A glycine flanked by isoleucines lies in one strand of our target, the ATP synthase epsilon chain. Having no side chain, glycine tends to leave the backbone around it unusually accessible.

Target sequence: MAATSALTVSVVAADKEVWSGQASIVIAKTTEGEIGILPGHEPMLALLAQGEIEVRITPLDGPKVSVSADNGFLSVENNNVAIVAALAELVS

Starting nanobody: QVQLVESGGGVVQPGRSLRLSCAASGFTIRGYFLGWYRQAPGKQRELVARILGNGDYINYADSVKGRFTISRDNSKNTMYLQMNSLKPEDTAVYYCAATKPGYPFNRPHYWGQGTQVTVSS

Predicted complex (target, then binder):
């Protein structure tokens, strides 16, 4: 809806959630290039680029978050963003 | 009809400043990723700066970081590039570009015609 301006983001490594929260934008490098996901984005599924890549998240509250991810994908549906990777860790 | 029109280019001496403008028509820039690119003679077009929203995401090429500032005014549907401490290597045609949300912003959907910036003594 027009009043919703937040993404619900979950970053999951193989067996654990690395980060979750509300965000205004997620930036990720995919096999198609670097993209930005905003609230209201249509459903999509993308493979993250080969090798270790940085996913950048701008939380609604708090400092920007970077996640290093390897061998994963990004999905978007109904303002839910899931980043699932074999390896992922928060980067300061 | 979508258009991006650059202005503000010119010839200046090293160390001086210029401000480029990119006026958009046919779409609202609010939800788009916007960027400035440049192309020197005989070279490939390169990213200079990129912006989304009113500062939610800004990125600069290393060669211009600290000297150039990208900004936008959504009420005027216009993007700007403030170029300070200009060097001869900044000489190029500068293009503004726009990418739809959710698309790779290394492949812009729309381009302006370009404006020449020449830095020479």
């Amino acid at each position: 809806m027009a009043a919703t301006s937040a993404l619900t983001v979950s970053v999951v490594a193989a067996d654990k959630e690395v980060w979750s929260g509300q965000a205004s934008i997620v930036i990720a490098k995919t096999t198609e290039g670097e993209i930005g996901i905003l609230p209201g984005h249509e459903p999509m599924l993308a493979l993250l680029a080969q090798g270790e890549i940085e996913v950048r998240i701008t939380p609604l509250d708090g400092p920007k978050v970077s996640v290093s991810a390897d061998n994963g994908f990004l999905s978007v549906e109904n303002n839910n963003v899931a980043i699932v990777a074999a390896l992922a860790e928060l980067v300061s | 009809q979508v258009q991006l029109v650059e202005s503000g280019g010119g010839v200046v001496q090293p160390g001086r400043s210029l401000r480029l403008s990119c006026a958009a028509s046919g779409f609202t820039i609010r939800g788009y990723f916007l960027g400035w690119y440049r192309q020197a003679p005989g070279k490939q077009r390169e990213l200079v700066a990129r912006i989304l929203g009113n500062g939610d995401y800004i990125n600069y090429a290393d060669s211009v970081k600290g000297r150039f500032t990208i900004s936008r005014d959504n009420s005027k549907n216009t993007m700007y590039l403030q170029m300070n401490s200009l060097k001869p290597e900044d000489t190029a045609v500068y293009y503004c570009a726009a990418t739809k949300p959710g698309y790779p912003f290394n492949r812009p959907h729309y381009w302006g015609q370009g404006t020449q910036v020449t830095v020479s003594s």

Residues are numbered sequentially along each chain, not by an antibody scheme. Mutations are always in the binder, and each round is compared with the incumbent, the best design so far. Every verdict on binding, like every structure, comes from computation rather than measurement.

Does G102P, in CDR3, make this nanobody a better predicted binder? No, a worse one. Proline restricts a backbone that glycine leaves flexible, but neither design can be placed reliably on the target, so contacts cannot explain the loss.

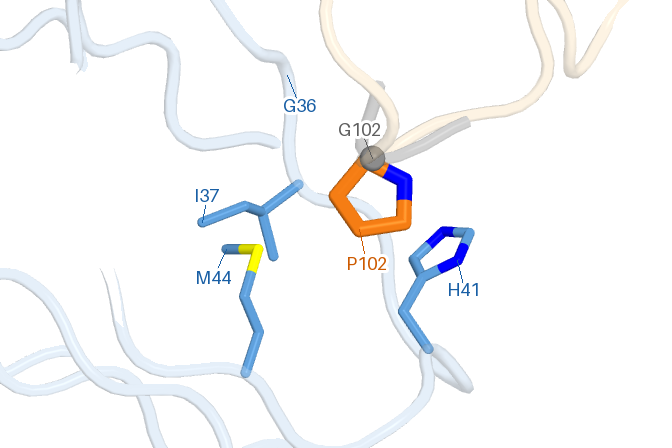
G102P near target G36, I37 and H41, with the old side chain gray, the new one orange and target residues blue. Here and below, any dashes link polar atoms that lie close in one sampled model; the description keeps to bonds found in a majority of the models.

Assume D56A/G102R/Y103I is introduced. Is binding predicted to drop? Yes, it is. CDR2 loses a negative charge, while CDR3 gains a positive one and loses an aromatic ring. How the binder docks remains uncertain.

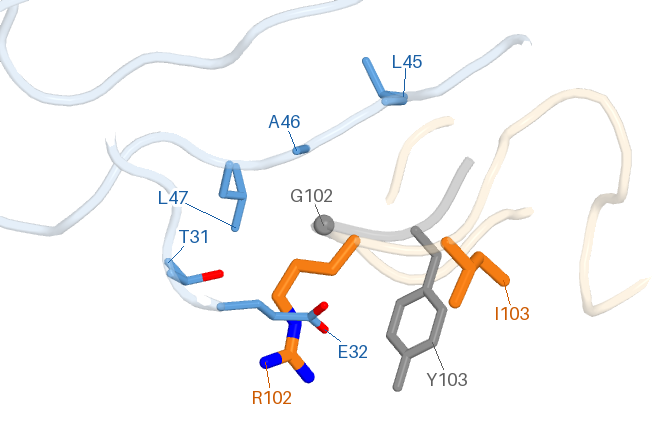
G102R/Y103I near target T31, E32 and L45, with the old binder overlaid on the new pose.

In which direction does G102A/F105Y/N106S push predicted binding? Downward. These modest CDR3 changes yield no trustworthy binding geometry from which to read a cause.

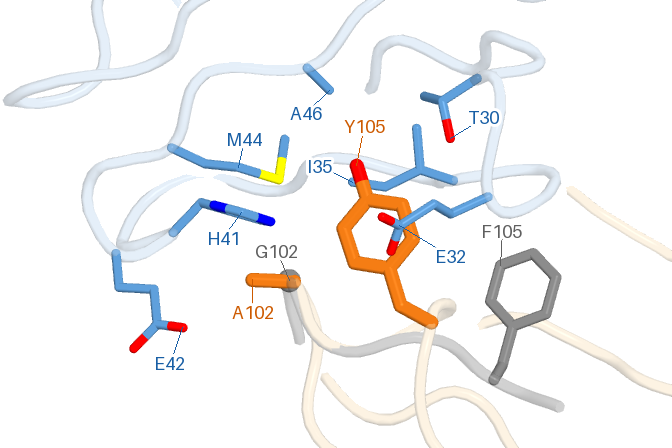
G102A/F105Y near target E32, I35 and H41, with the old binder overlaid on the new pose.

How does predicted affinity change with Y57F/P104E? It falls. CDR2 loses a hydroxyl and CDR3 trades a rigid proline for an acid, again without interpretable contacts. The starting design remains the incumbent.

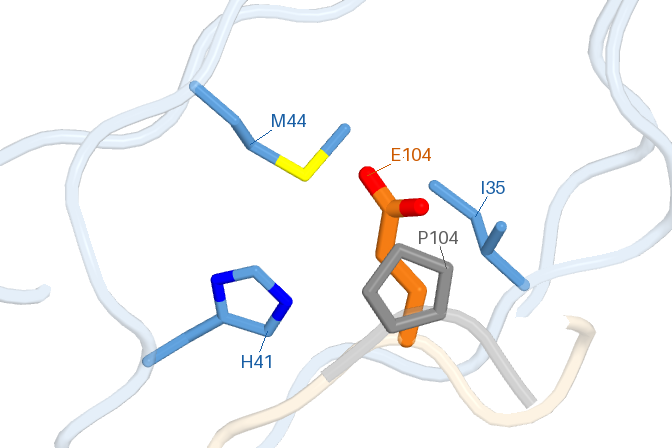
P104E near target I35, H41 and M44, with the old binder overlaid on the new pose.

Is F33H/P101Q predicted to be affinity-enhancing, affinity-reducing or neutral? Strongly enhancing, and it becomes the incumbent. The previously unsettled binder now docks in a defined way. In CDR1, H33 hydrogen-bonds to the backbone of target G36 and rests against G36 and L38. In CDR3, Q101 bonds to the backbone of target L38 and P39 and lies against L38 and H41. Both polar side chains plausibly help by satisfying exposed backbone groups, though this round cannot divide the credit.

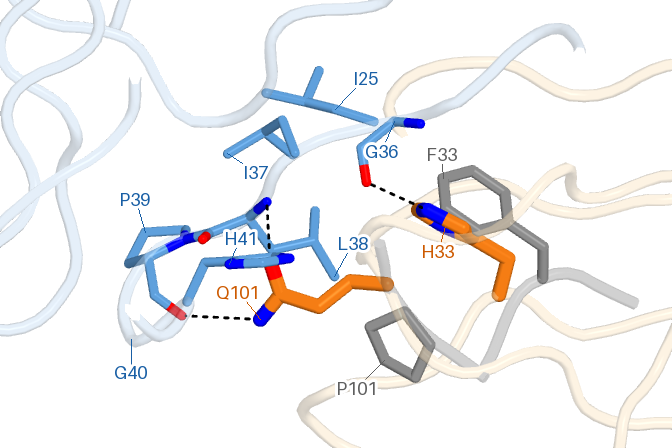
F33H/P101Q beside target G36, L38, P39 and H41.

Does L52Y/Y57D/N106D make the binder stickier in the model? Yes, stickier, and all three mutations carry forward. In CDR2, Y52 covers target I25 as well as the I27 that leucine reached. D57 gives up tyrosine's broad packing but keeps a hydrogen bond to target T58 and gains a salt bridge with target K64. Binder N54 takes over from D56 at target S24 and I25. CDR3 position 106 has no stable contact before or after, so CDR2 is the likelier source of the gain.

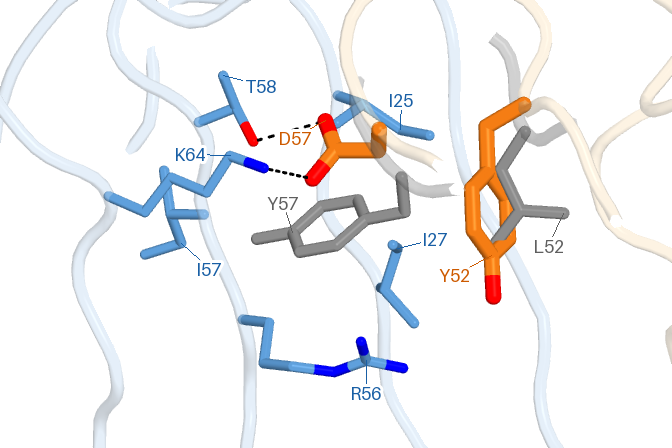
L52Y/Y57D beside target I25, I27, T58 and K64.

Does H33F/G102H make a better predicted binder? No, a far worse one. The defined docking disappears. Phenylalanine cannot reproduce the hydrogen bond from H33 to target G36, and a bulky residue replacing binder G102 may disrupt its backbone pairing with that same glycine. Either could be responsible.

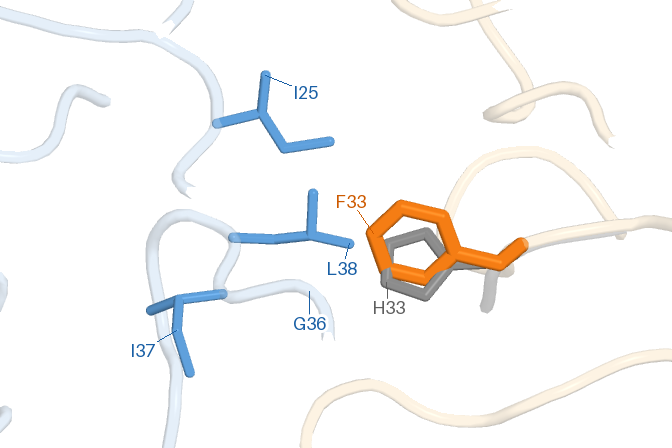
H33F beside target G36, I37 and L38.

Suppose D57Y/Q101T/F105H is introduced. Is binding predicted to drop? Yes, sharply. Y57 contacts target I27 and R56 but forfeits the links to T58 and K64, and binder N54 loses its contacts. The shorter T101 bonds to the backbone of target G36 and L38 instead of L38 and P39, while H105 keeps phenylalanine's contacts with target E34. The new bonds apparently do not compensate, but no single mutation can be blamed.

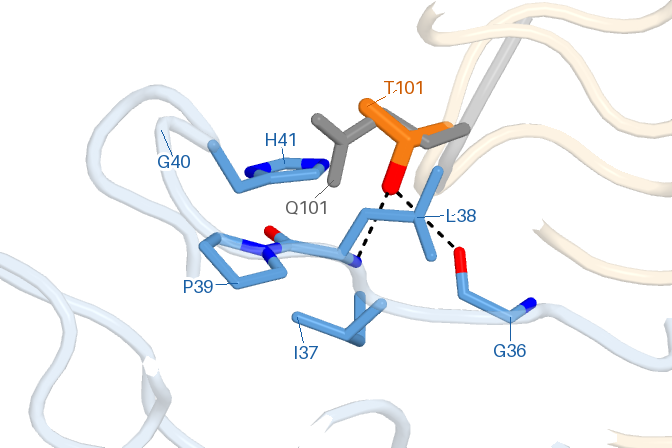
Q101T beside target G36, L38, P39 and H41.

Which way does Q101P push predicted binding? Steeply downward. Proline still touches target L38, and its backbone bonds to target H41, but glutamine's bonds to the L38 and P39 backbone vanish. This lone reversion shows that Q101 matters, probably because its long side chain delivers an amide to that loop.

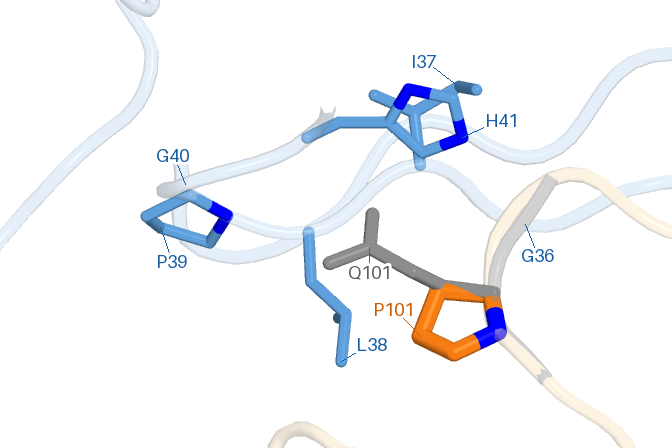
Q101P beside target L38, P39 and H41.

What happens to predicted affinity with Q101L/R107K? It falls a long way, and the binder no longer docks reliably. Leucine is close to glutamine in size but lacks the amide, which fits the previous round. Replacing R107, a CDR3 residue bonded to the backbone of target E32, may add to the damage.

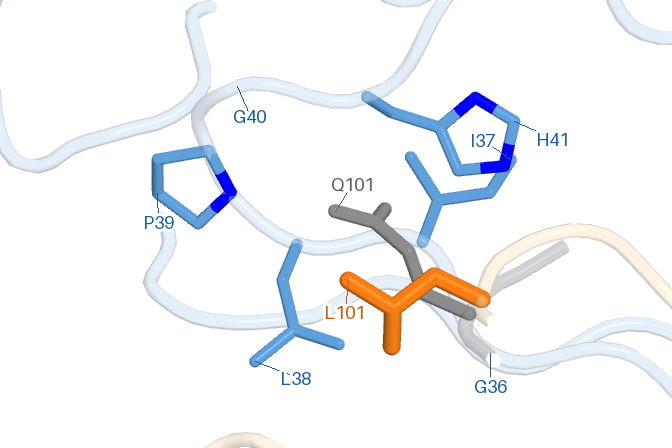
Q101L beside target L38, P39 and H41.

Would you class F105L as enhancing, reducing or neutral for predicted affinity? Enhancing, and the incumbent now carries it. Like phenylalanine, leucine rests against target E34 and pairs with it backbone to backbone. Neighboring binder P104 actually loses contact with target G33 and I35, so the contacts do not explain the gain.

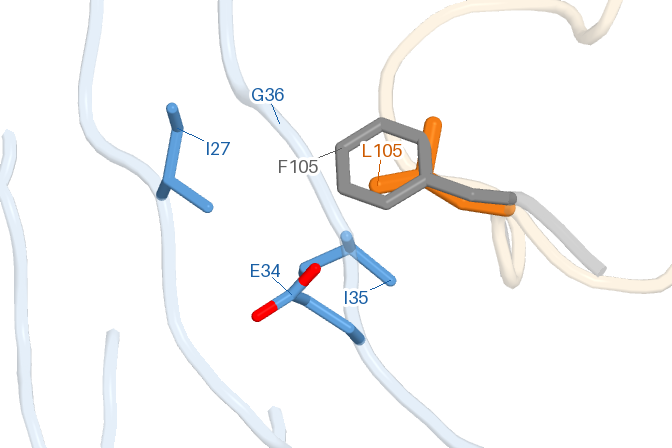
F105L beside target I27, E34 and I35.

Is Y32V/N54K/D57Q expected to make the binder stickier? No, much less sticky. K54 only grazes target S24, where asparagine made a hydrogen bond and also reached I25. Q57 bonds to target R56 and T58 but, being neutral, cannot form the salt bridge with K64. In CDR1, V32 loses a faint contact with target L38. The CDR2 losses seem the likelier cause.

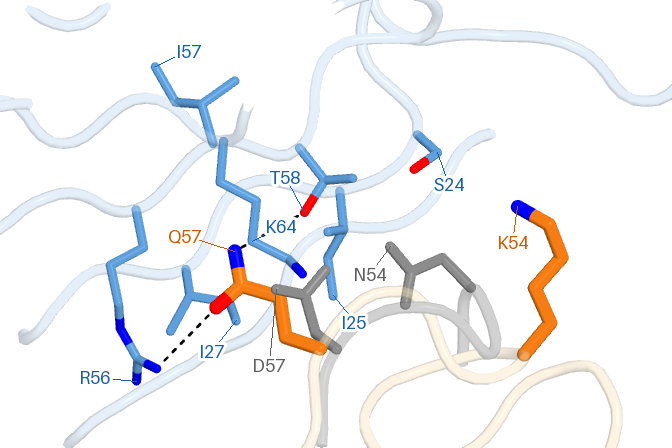
N54K/D57Q beside target S24, R56, T58 and K64.

Does D56S/L105H give a better predicted binder? No, a much worse one. S56 loses the bond that the backbone of D56 made to target K64. H105 retains the contacts with target E34 and adds I35. The lost bond may be costly, as may a polar ring beside isoleucine, but the effects cannot be separated.

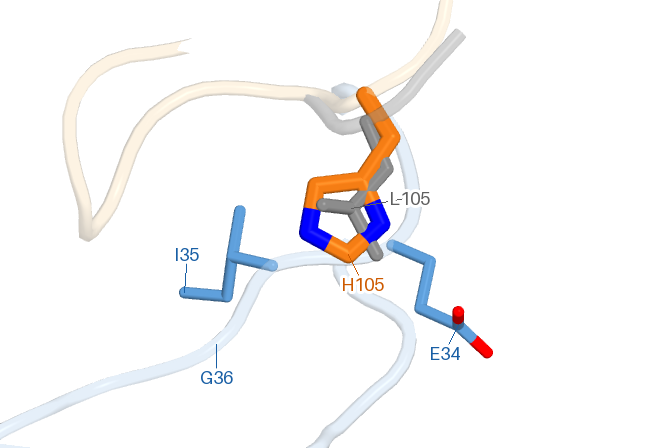
L105H beside target E34, I35 and G36.

Assume Y52R/G53K/Y103H is introduced. Is binding predicted to drop? Yes, heavily, and no dependable docking remains. Arginine puts a charge where tyrosine covered target I25 and I27, and lysine adds charge and bulk where glycine skimmed target L38. That probably suits these nonpolar residues poorly, although replacing Y103, which brushed target E34 and I35, may also contribute.

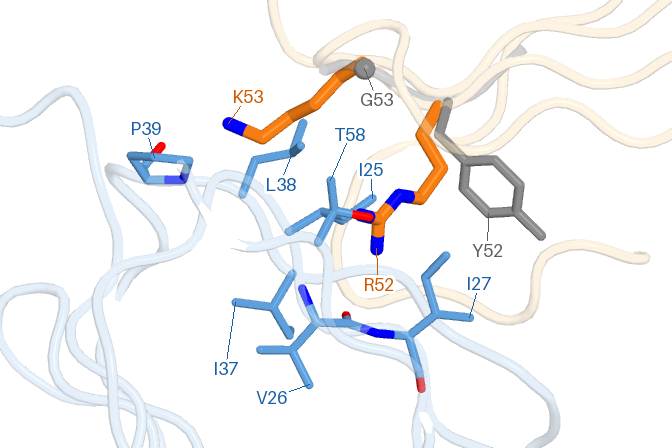
Y52R/G53K near target I25, I27 and L38, with the variant overlaid on the earlier design's pose.

In which direction does Y52F push predicted binding? Nowhere much, so the incumbent keeps tyrosine. Phenylalanine covers the same target I25 and I27, suggesting that the ring does the work and the hydroxyl is dispensable.

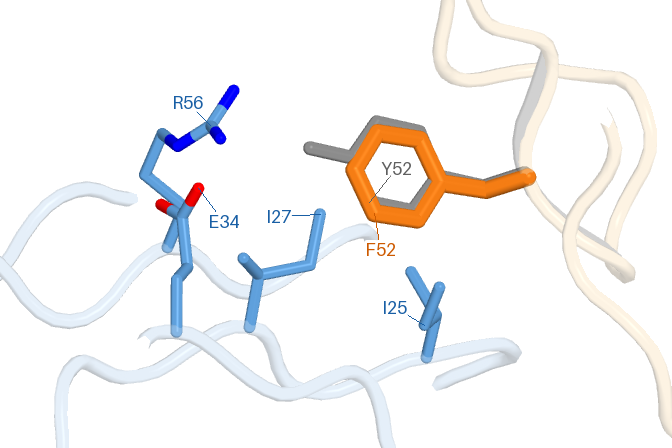
Y52F beside target I25, I27 and E34.

How does predicted affinity respond to G31A/Y52P/D56T? It falls markedly. P52 reaches target I25 but not I27, and T56 loses the backbone bond to target K64. Binder D57 trades its hydrogen bond to target T58 for a salt bridge with target R56. In CDR1, A31 brushes target L38 just as glycine did, so suspicion falls on CDR2.

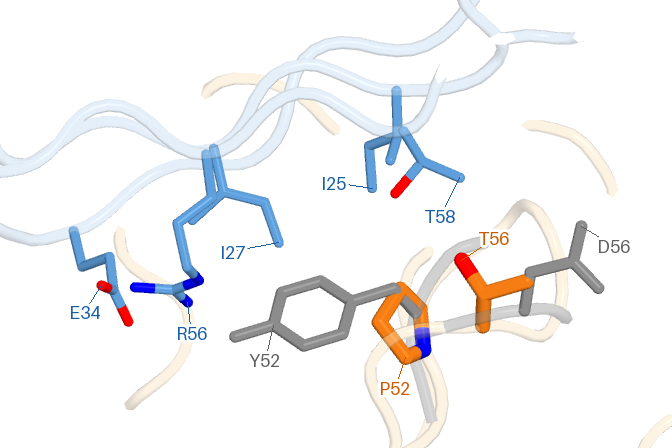
Y52P/D56T beside target I25, I27, R56 and T58.

The best design overall is F33H/L52Y/Y57D/P101Q/F105L/N106D. It is predicted to bind far better than the start, with a confidently modelled interface.

Final sequence: QVQLVESGGGVVQPGRSLRLSCAASGFTIRGYHLGWYRQAPGKQRELVARIYGNGDDINYADSVKGRFTISRDNSKNTMYLQMNSLKPEDTAVYYCAATKQGYPLDRPHYWGQGTQVTVSS

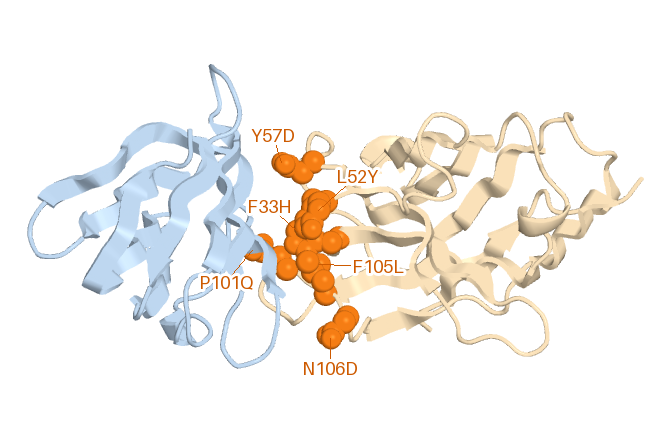
The final complex, with the target pale blue, the binder pale orange and side chains that differ from the start as orange spheres.

Against this target, the predictions favor a binder that hydrogen-bonds to the backbone between target E32 and P39. Glutamine at binder position 101 has the clearest support. Binder H33, G102 and R107 also bond along this stretch, though their contributions are not isolated. At binder position 105, leucine is preferred to phenylalanine.

In CDR2, the predictions favor an aromatic ring at 52, tyrosine or phenylalanine, over target I25 and I27. Combined mutations also suggest keeping N54 for target S24, D56 for its backbone bond to target K64, and an acid at 57 for target T58 and K64. Avoid proline at binder position 101. More tentatively, avoid leucine or threonine there, bulk at 102, histidine at 105, proline at 52 and positive charges at 52 through 54.